Reviewing a minibinder for a centrosomal protein

The starting design is a 93-residue minibinder, two helices joined by a loop, lying along a mostly helical stretch of a centrosomal protein. Its second helix supplies most of the interface, with the first helix and the loop alongside.

Target: MADKTIDEMSDIETKVITLMELGELDDAVTDYIGLLQDAIIQYQGKLYSKNSEIMRLKSTLEKQKPVD

Starting design: SSEEEWKMLTKELEELEKRLEEAIERVEEGAEEEEEEEEEEEGEPKYTPEQARMIIELALKAFEKLQKMAEQILELEEEIEELEEELEELESD

This is the structural model for those sequences.
């Protein structure tokens, strides 16, 4: 259900990429869209890494917290 | 550290937001030249109104997604620091 937004984003990206290939976009606009896409990928990697770290820390805490 | 990550993400988003505003203005100028009619004899505008809307929509949605992701990254980093403090307290006792 949450993936519907991702599908719409992909469709819009495809149409804008077509405009870029036709030379219709200003170079500054093209560069900006590329920076946004690169940042999204970088942030996705950060989210994955931090979620993994949280899982490890919680597991460690459970081993050290006795049930009272 | 969460403070270093906060500063880095905030600076990156502020720079991207300023560029977003500039990109929107450039797209709008390219579409509006067709409407002024003073440039009819020189030919074609850079964008149709529909193309301009798609470009702006992409930029806005992508930036909003990035802002939400940055907020999530910071929340997770704060949680990591809280868990590390709790673990350190247990190891001290």
């Amino acid at each position: 259900m949450a993936d519907k937004t991702i599908d719409e984003m992909s469709d819009i990206e495809t149409k804008v990429i077509t405009l870029m290939e036709l030379g219709e976009l200003d170079d500054a606009v093209t560069d900006y869209i590329g920076l946004l896409q690169d940042a999204i990928i970088q942030y996705q990697g950060k989210l994955y890494s931090k979620n993994s770290e949280i899982m490890r820390l919680k597991s460690t805490l459970e081993k050290q917290k006795p049930v009272d | 550290s969460s403070e270093e990550e906060w500063k880095m993400l905030t600076k990156e988003l502020e720079e991207l937001e300023k560029r977003l505003e500039e990109a929107i203005e450039r797209v709008e100028e390219g579409a509006e030249e067709e409407e002024e009619e003073e440039e009819e004899e020189e030919g074609e505008p850079k964008y149709t109104p529909e193309q301009a809307r798609m470009i702006i929509e992409l930029a806005l949605k992508a930036f909003e997604k990035l802002q939400k992701m940055a907020e999530q990254i910071l929340e997770l980093e704060e949680e990591i620091e809280e868990l590390e403090e709790e673990l350190e307290e247990l190891e001290s006792d």

Every structure and binding change here comes from a computational model, and none is measured. Each candidate is built on the current lead, initially the starting design, and compared with it.

The first candidate is K61N+E84Q+E86I. Binder Lys61 rests on target Met9, Glu84 on target Leu57 near the like-charged Glu53, and Glu86 on target Leu61. With these swaps, the binder is predicted to bind better. The new side chains keep those nonpolar partners, while the charge repulsion disappears. Isoleucine may suit Leu61 better than an acid does, but no swap can be credited alone. This becomes the current lead.

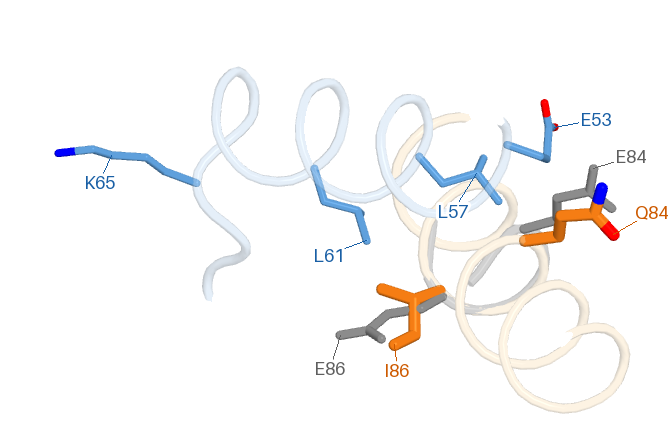
E84Q and E86I beside target Glu53, Leu57 and Leu61, with old side chains gray, new ones orange and target residues blue. In every panel, a dashed line is a polar contact in that particular model; a bond that most other predictions lack is treated as absent in the text.

In E12W+L58M+L66K, binder Glu12 starts out hydrogen-bonded to target Tyr43, Leu58 against target Glu13 and Val16, and Leu66 against target Ala39, Ile40 and Tyr43. The predicted affinity trails the lead's by far. Trp12 meets target Leu35 instead, Met58 keeps the same partners, and Lys66 trades target Ile40 for Leu36. A charge in that greasy patch is a plausible culprit.

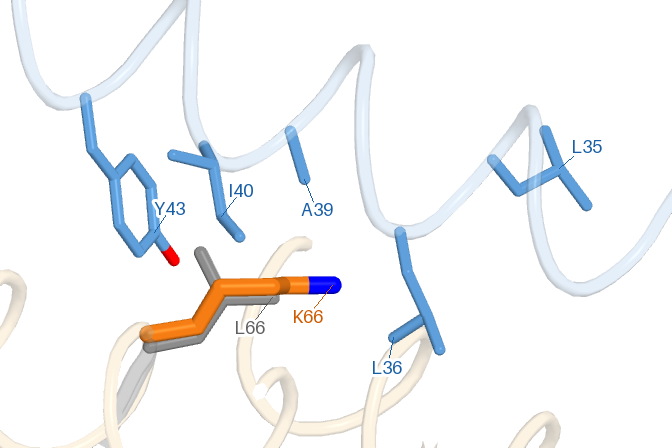
L66K among target Leu36, Ala39, Ile40 and Tyr43.

E5Q+E77Q neutralizes binder Glu5, salt-bridged to target Lys46 and Lys50, and Glu77, bridged to the same Lys50. Against the current lead, the computed result is about even. Both glutamines hydrogen-bond to Lys50, which may make up for the lost charge pairing. The lead stays, as it does after any tie or loss.

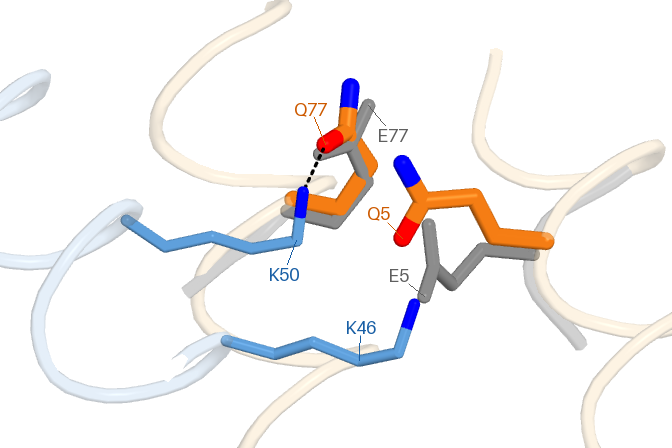
E5Q and E77Q near target Lys46 and Lys50.

A70V+E91F alters binder Ala70 and Glu91, which only graze target Tyr43 and Gln64, respectively. Per the model, predicted binding moves neither up nor down. Both replacements make fuller contact with those residues, apparently to little benefit.

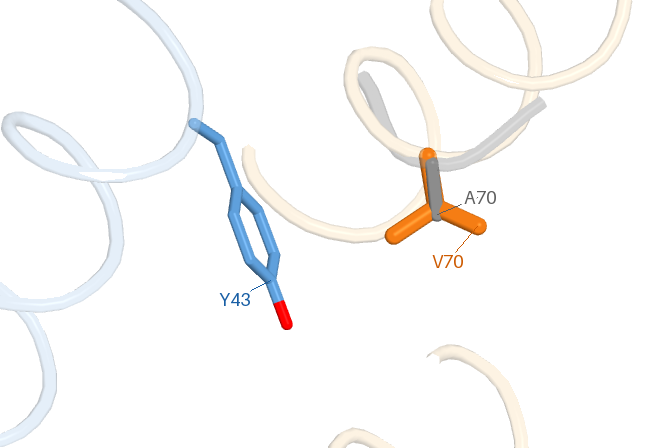
A70V next to target Tyr43.

K11E+K46P+A62N involves binder Lys11, which has no lasting partner, loop residue Lys46, salt-bridged to target Asp26, and Ala62, against target Leu36. The modelled interface is about as stable as before. Glu11 and Pro46 hold no steady contact, while Asn62 adds target Ile40. The loop's salt bridge seems dispensable.

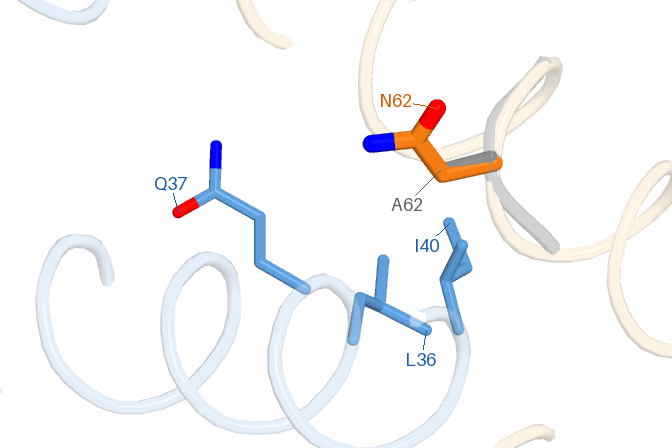
A62N with target Leu36, Gln37 and Ile40.

M69L+Q84E changes binder Met69, which spans target Ile40, Tyr43, Gln44 and Leu47, and Gln84, on target Leu57. This candidate is predicted to bind no differently. Leu69 lets go of Leu47, which binder Gln72 picks up. Glu84 again sits near target Glu53, suggesting that this repulsion matters little and may not explain the earlier gain.

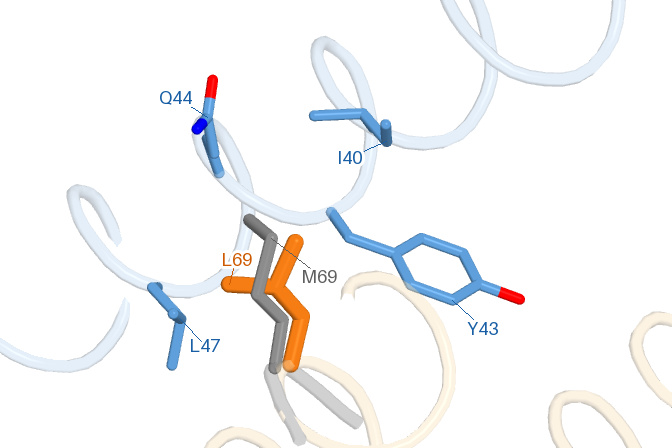
M69L against target Ile40, Tyr43, Gln44 and Leu47.

L20G+M69F replaces binder Leu20, lying on target Tyr32, and again Met69. The expected affinity roughly equals the lead's. Gly20 hardly reaches Tyr32, but binder Ala59 now meets it, and Phe69 keeps the methionine's partners except Ile40. Position 69 appears to accept varied hydrophobic shapes.

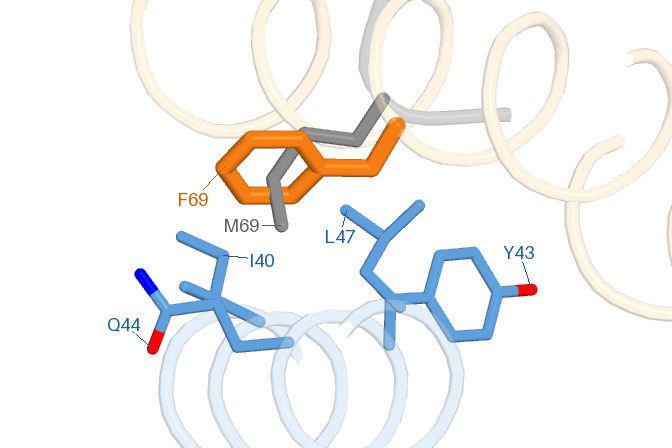
M69F with target Ile40, Tyr43, Gln44 and Leu47.

In N61Q+I80S, the outgoing binder residues are Asn61, on target Met9, and Ile80, against target Lys50, Glu53 and Ile54. The computed comparison comes out far worse. Gln61 loses its contact, Ser80 offers only a hydrogen bond to Glu53, and the pose shifts, breaking several polar links from the first helix. Serine probably cannot replace the isoleucine's nonpolar bulk, though the other swap may contribute.

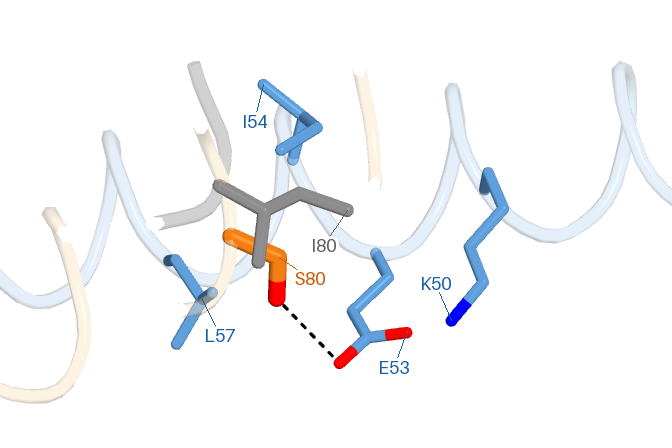
I80S beside target Lys50, Glu53, Ile54 and Leu57.

K65F+L66F+L87D changes binder Lys65, on target Ile40, Leu66, in the patch around target Ala39, and Leu87, on target Thr60 and Leu61. Predicted binding falls sharply. The model finds no reliable placement, so there are no new contacts to read. Crowding by adjacent rings or an acid facing Leu61 could be responsible.

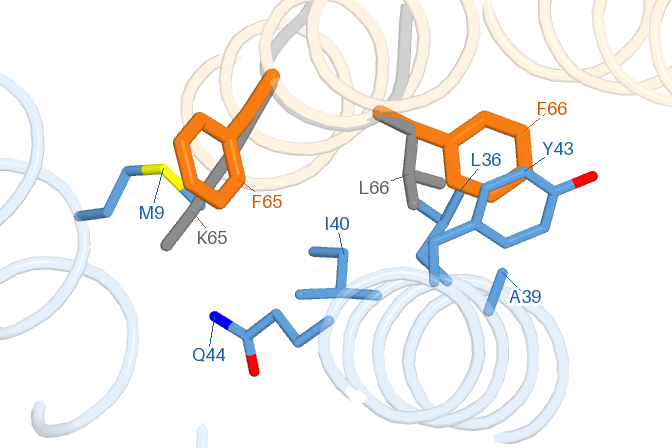
L66F and K65F near target Leu36, Ala39, Ile40 and Tyr43.

M54L+L76G replaces binder Met54, touching target Ile12 and Lys15, and Leu76, touching target Leu47, Lys50 and Ile54. The modelled interface is less stable. Leu54 retains only Lys15, and Gly76 just brushes Ile54. Glycine is the likelier cause, since it removes hydrophobic cover and tends to weaken a helix.

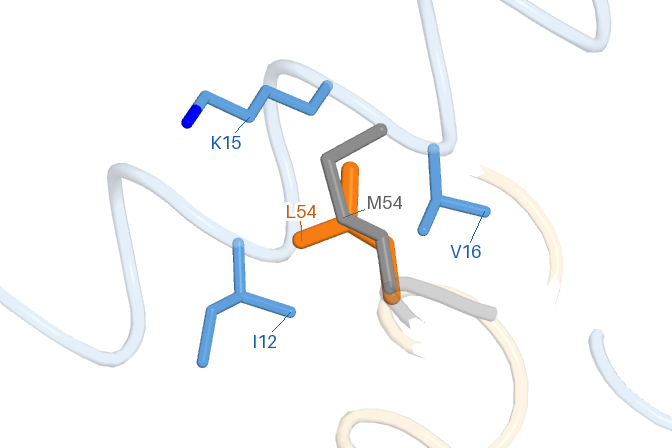
M54L with target Ile12, Lys15 and Val16.

A59D+L66N acts on binder Ala59, which skims target Leu36, and once more on Leu66. Given these swaps, the binder is expected to bind far worse. Asp59 hydrogen-bonds to target Tyr32, and Asn66 keeps the leucine's neighbors while bonding to the backbone of target Leu36 and Ile40. The first helix loses polar links, and the new bonds probably fail to repay the cost of burying polar groups.

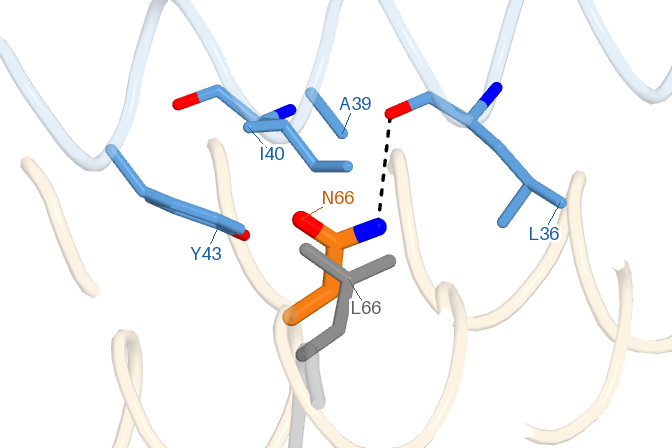
L66N among target Leu36, Ala39, Ile40 and Tyr43.

K46N+E64Q+L83F alters binder Lys46, paired with target Asp26, Glu64, with no regular partner, and Leu83, against target Ile54, Leu57 and Lys58. The predicted affinity falls far short of the lead's. Asn46 and Gln64 make no stable contact, Phe83 adds target Leu61, and the first helix's contacts rearrange. Since proline was tolerated at 46, suspicion falls on the bulky ring at 83.

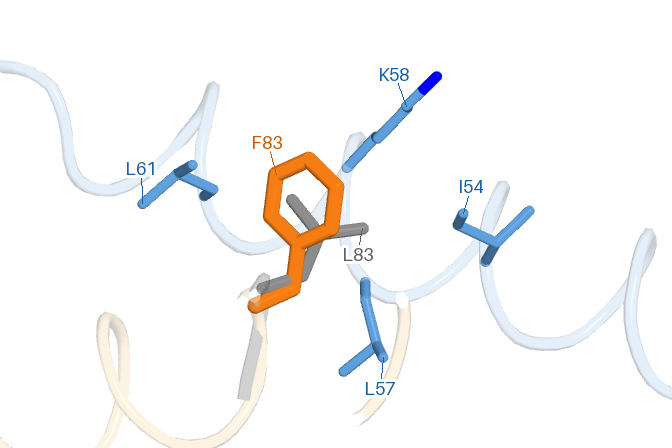
L83F against target Ile54, Leu57, Lys58 and Leu61.

L13M+M54W+Q84K changes binder Leu13, at the edge of target Tyr43, Met54, on target Ile12 and Lys15, and Gln84, on target Leu57. The model puts it about level with the current lead. Met13 and Lys84 keep their predecessors' contacts, while Trp54 holds only Lys15. Losing Ile12 thus seems harmless, which points further toward Gly76 in the earlier decline.

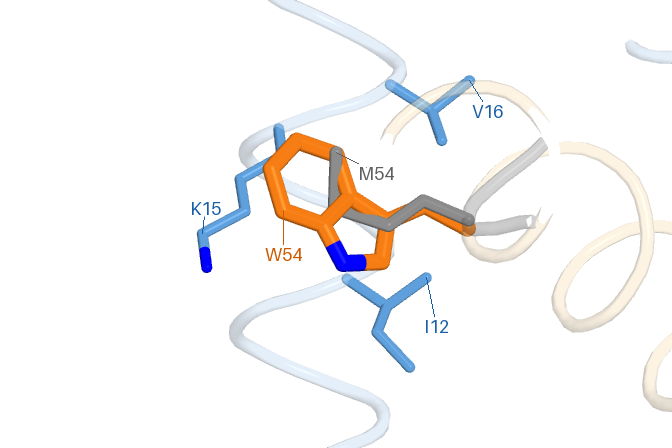
M54W near target Ile12, Lys15 and Val16.

In L9E+F63V+Q84G, binder Leu9 begins against target Tyr43, Phe63 lightly touches target Tyr32 and Leu36, and Gln84 rests on target Leu57. Computed binding moves downward. Glu9 hydrogen-bonds to Tyr43, Val63 only skims Leu36, and Gly84 loses contact. Binder Glu5 and Glu12 also lose their polar links. Reduced nonpolar cover and another helical glycine could both contribute.

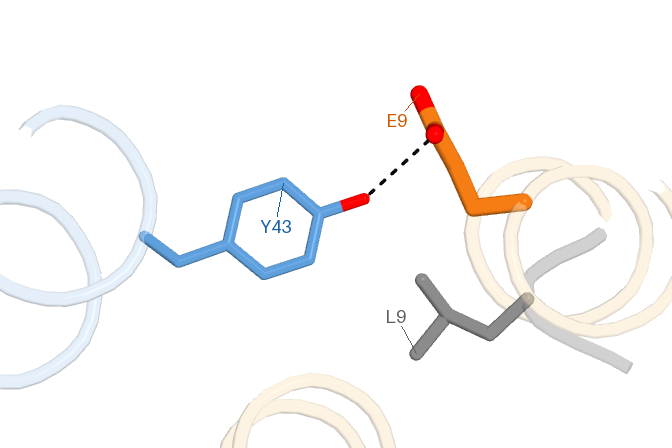
L9E beside target Tyr43, with the old binder laid onto the new pose.

L16K+I86V replaces binder Leu16, whose backbone hydrogen-bonds to target Tyr32, and Ile86, on target Leu61. The predicted interface is about as stable as the lead's. Lys16 lies along target Asp31, Tyr32 and Leu35, and Val86 keeps Leu61. Binder Glu12 loses its bond to target Tyr43 and Glu5 its bridge to target Lys50, so those losses alone probably do not explain the earlier drops.

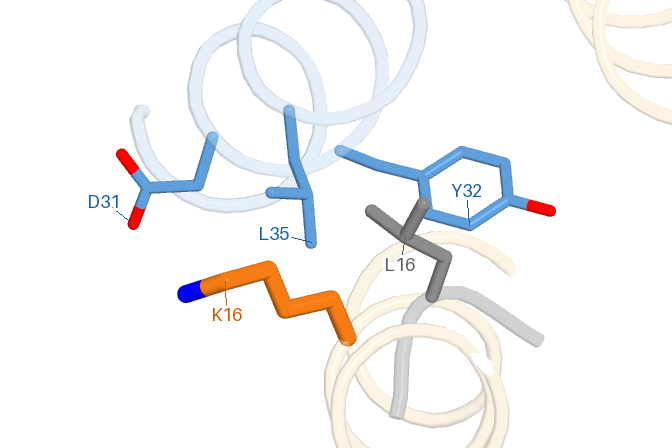
L16K with target Asp31, Tyr32 and Leu35, the old binder laid onto the new pose.

A23T+L58Y changes binder Ala23, against target Tyr32, and Leu58, against target Glu13 and Val16. This candidate is predicted to bind better. Thr23 adds target Val29, while Tyr58 also reaches target Ile33 and hydrogen-bonds to target Gln37. A ring tipped with a hydroxyl plausibly suits this mixed nonpolar and polar site, though the credit is shared. This becomes the current lead.

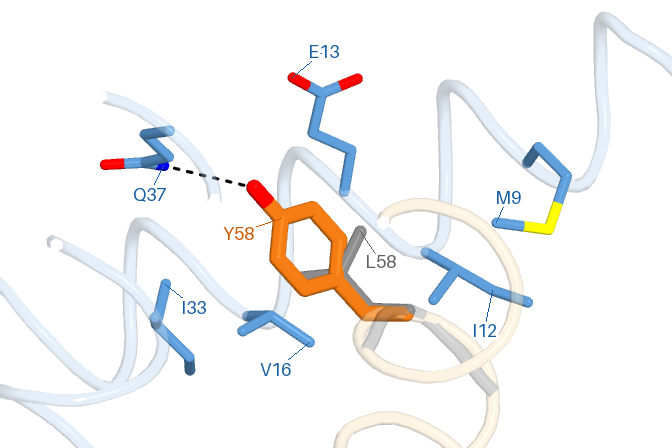
L58Y among target Glu13, Val16, Ile33 and Gln37.

R19L+P45K alters binder Arg19, lying across target Tyr32 and Leu35, and Pro45, a loop residue with no fixed partner. The modelled affinity about matches the lead's. Leu19 keeps only Tyr32 and Lys45 finds no partner, suggesting that neither the arginine's charge nor its reach is essential.

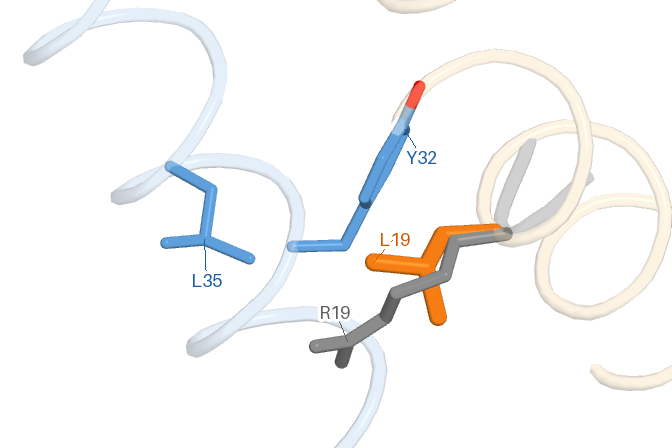
R19L beside target Tyr32 and Leu35.

The best design overall carries A23T+L58Y+K61N+E84Q+E86I. It has a confidently modelled interface and is predicted to bind far better than the starting design.

Final design: SSEEEWKMLTKELEELEKRLEETIERVEEGAEEEEEEEEEEEGEPKYTPEQARMIIEYALNAFEKLQKMAEQILELEEEIEELQEILEELESD

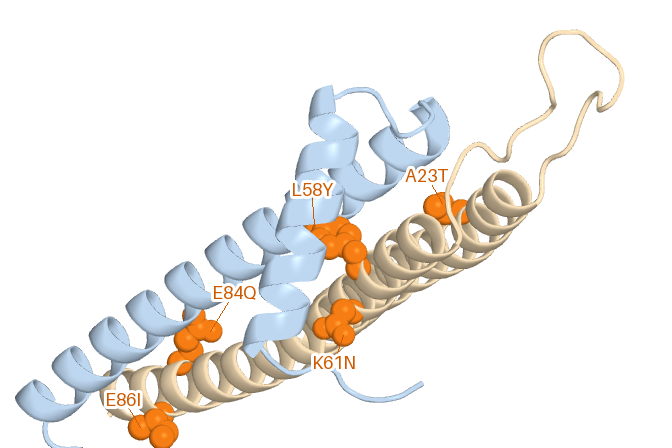
The whole final complex, with the target pale blue, the binder pale orange and side chains that differ from the start as orange spheres.

The predictions favor a continuous hydrophobic stripe on the binder's second helix: Leu66 against target Ala39, Ile40 and Tyr43, then Leu76, Ile80 and Leu83 along the target's Leu47 to Lys58, and probably Leu87 at target Leu61. Every candidate disturbing these fares worse, although always with other swaps present. The model also favors tyrosine at binder 58, reaching target Ile33 and Gln37, together with threonine at 23, and it keeps Asn61, Gln84 and Ile86 as a group.

Binder 69 accepts methionine, leucine or phenylalanine, 84 accepts long side chains of either charge, and the salt bridges tested appear negotiable. The predictions argue against polar groups or glycine in the stripe, phenylalanine at 66 or 83, and trading nonpolar contact there for hydrogen bonds.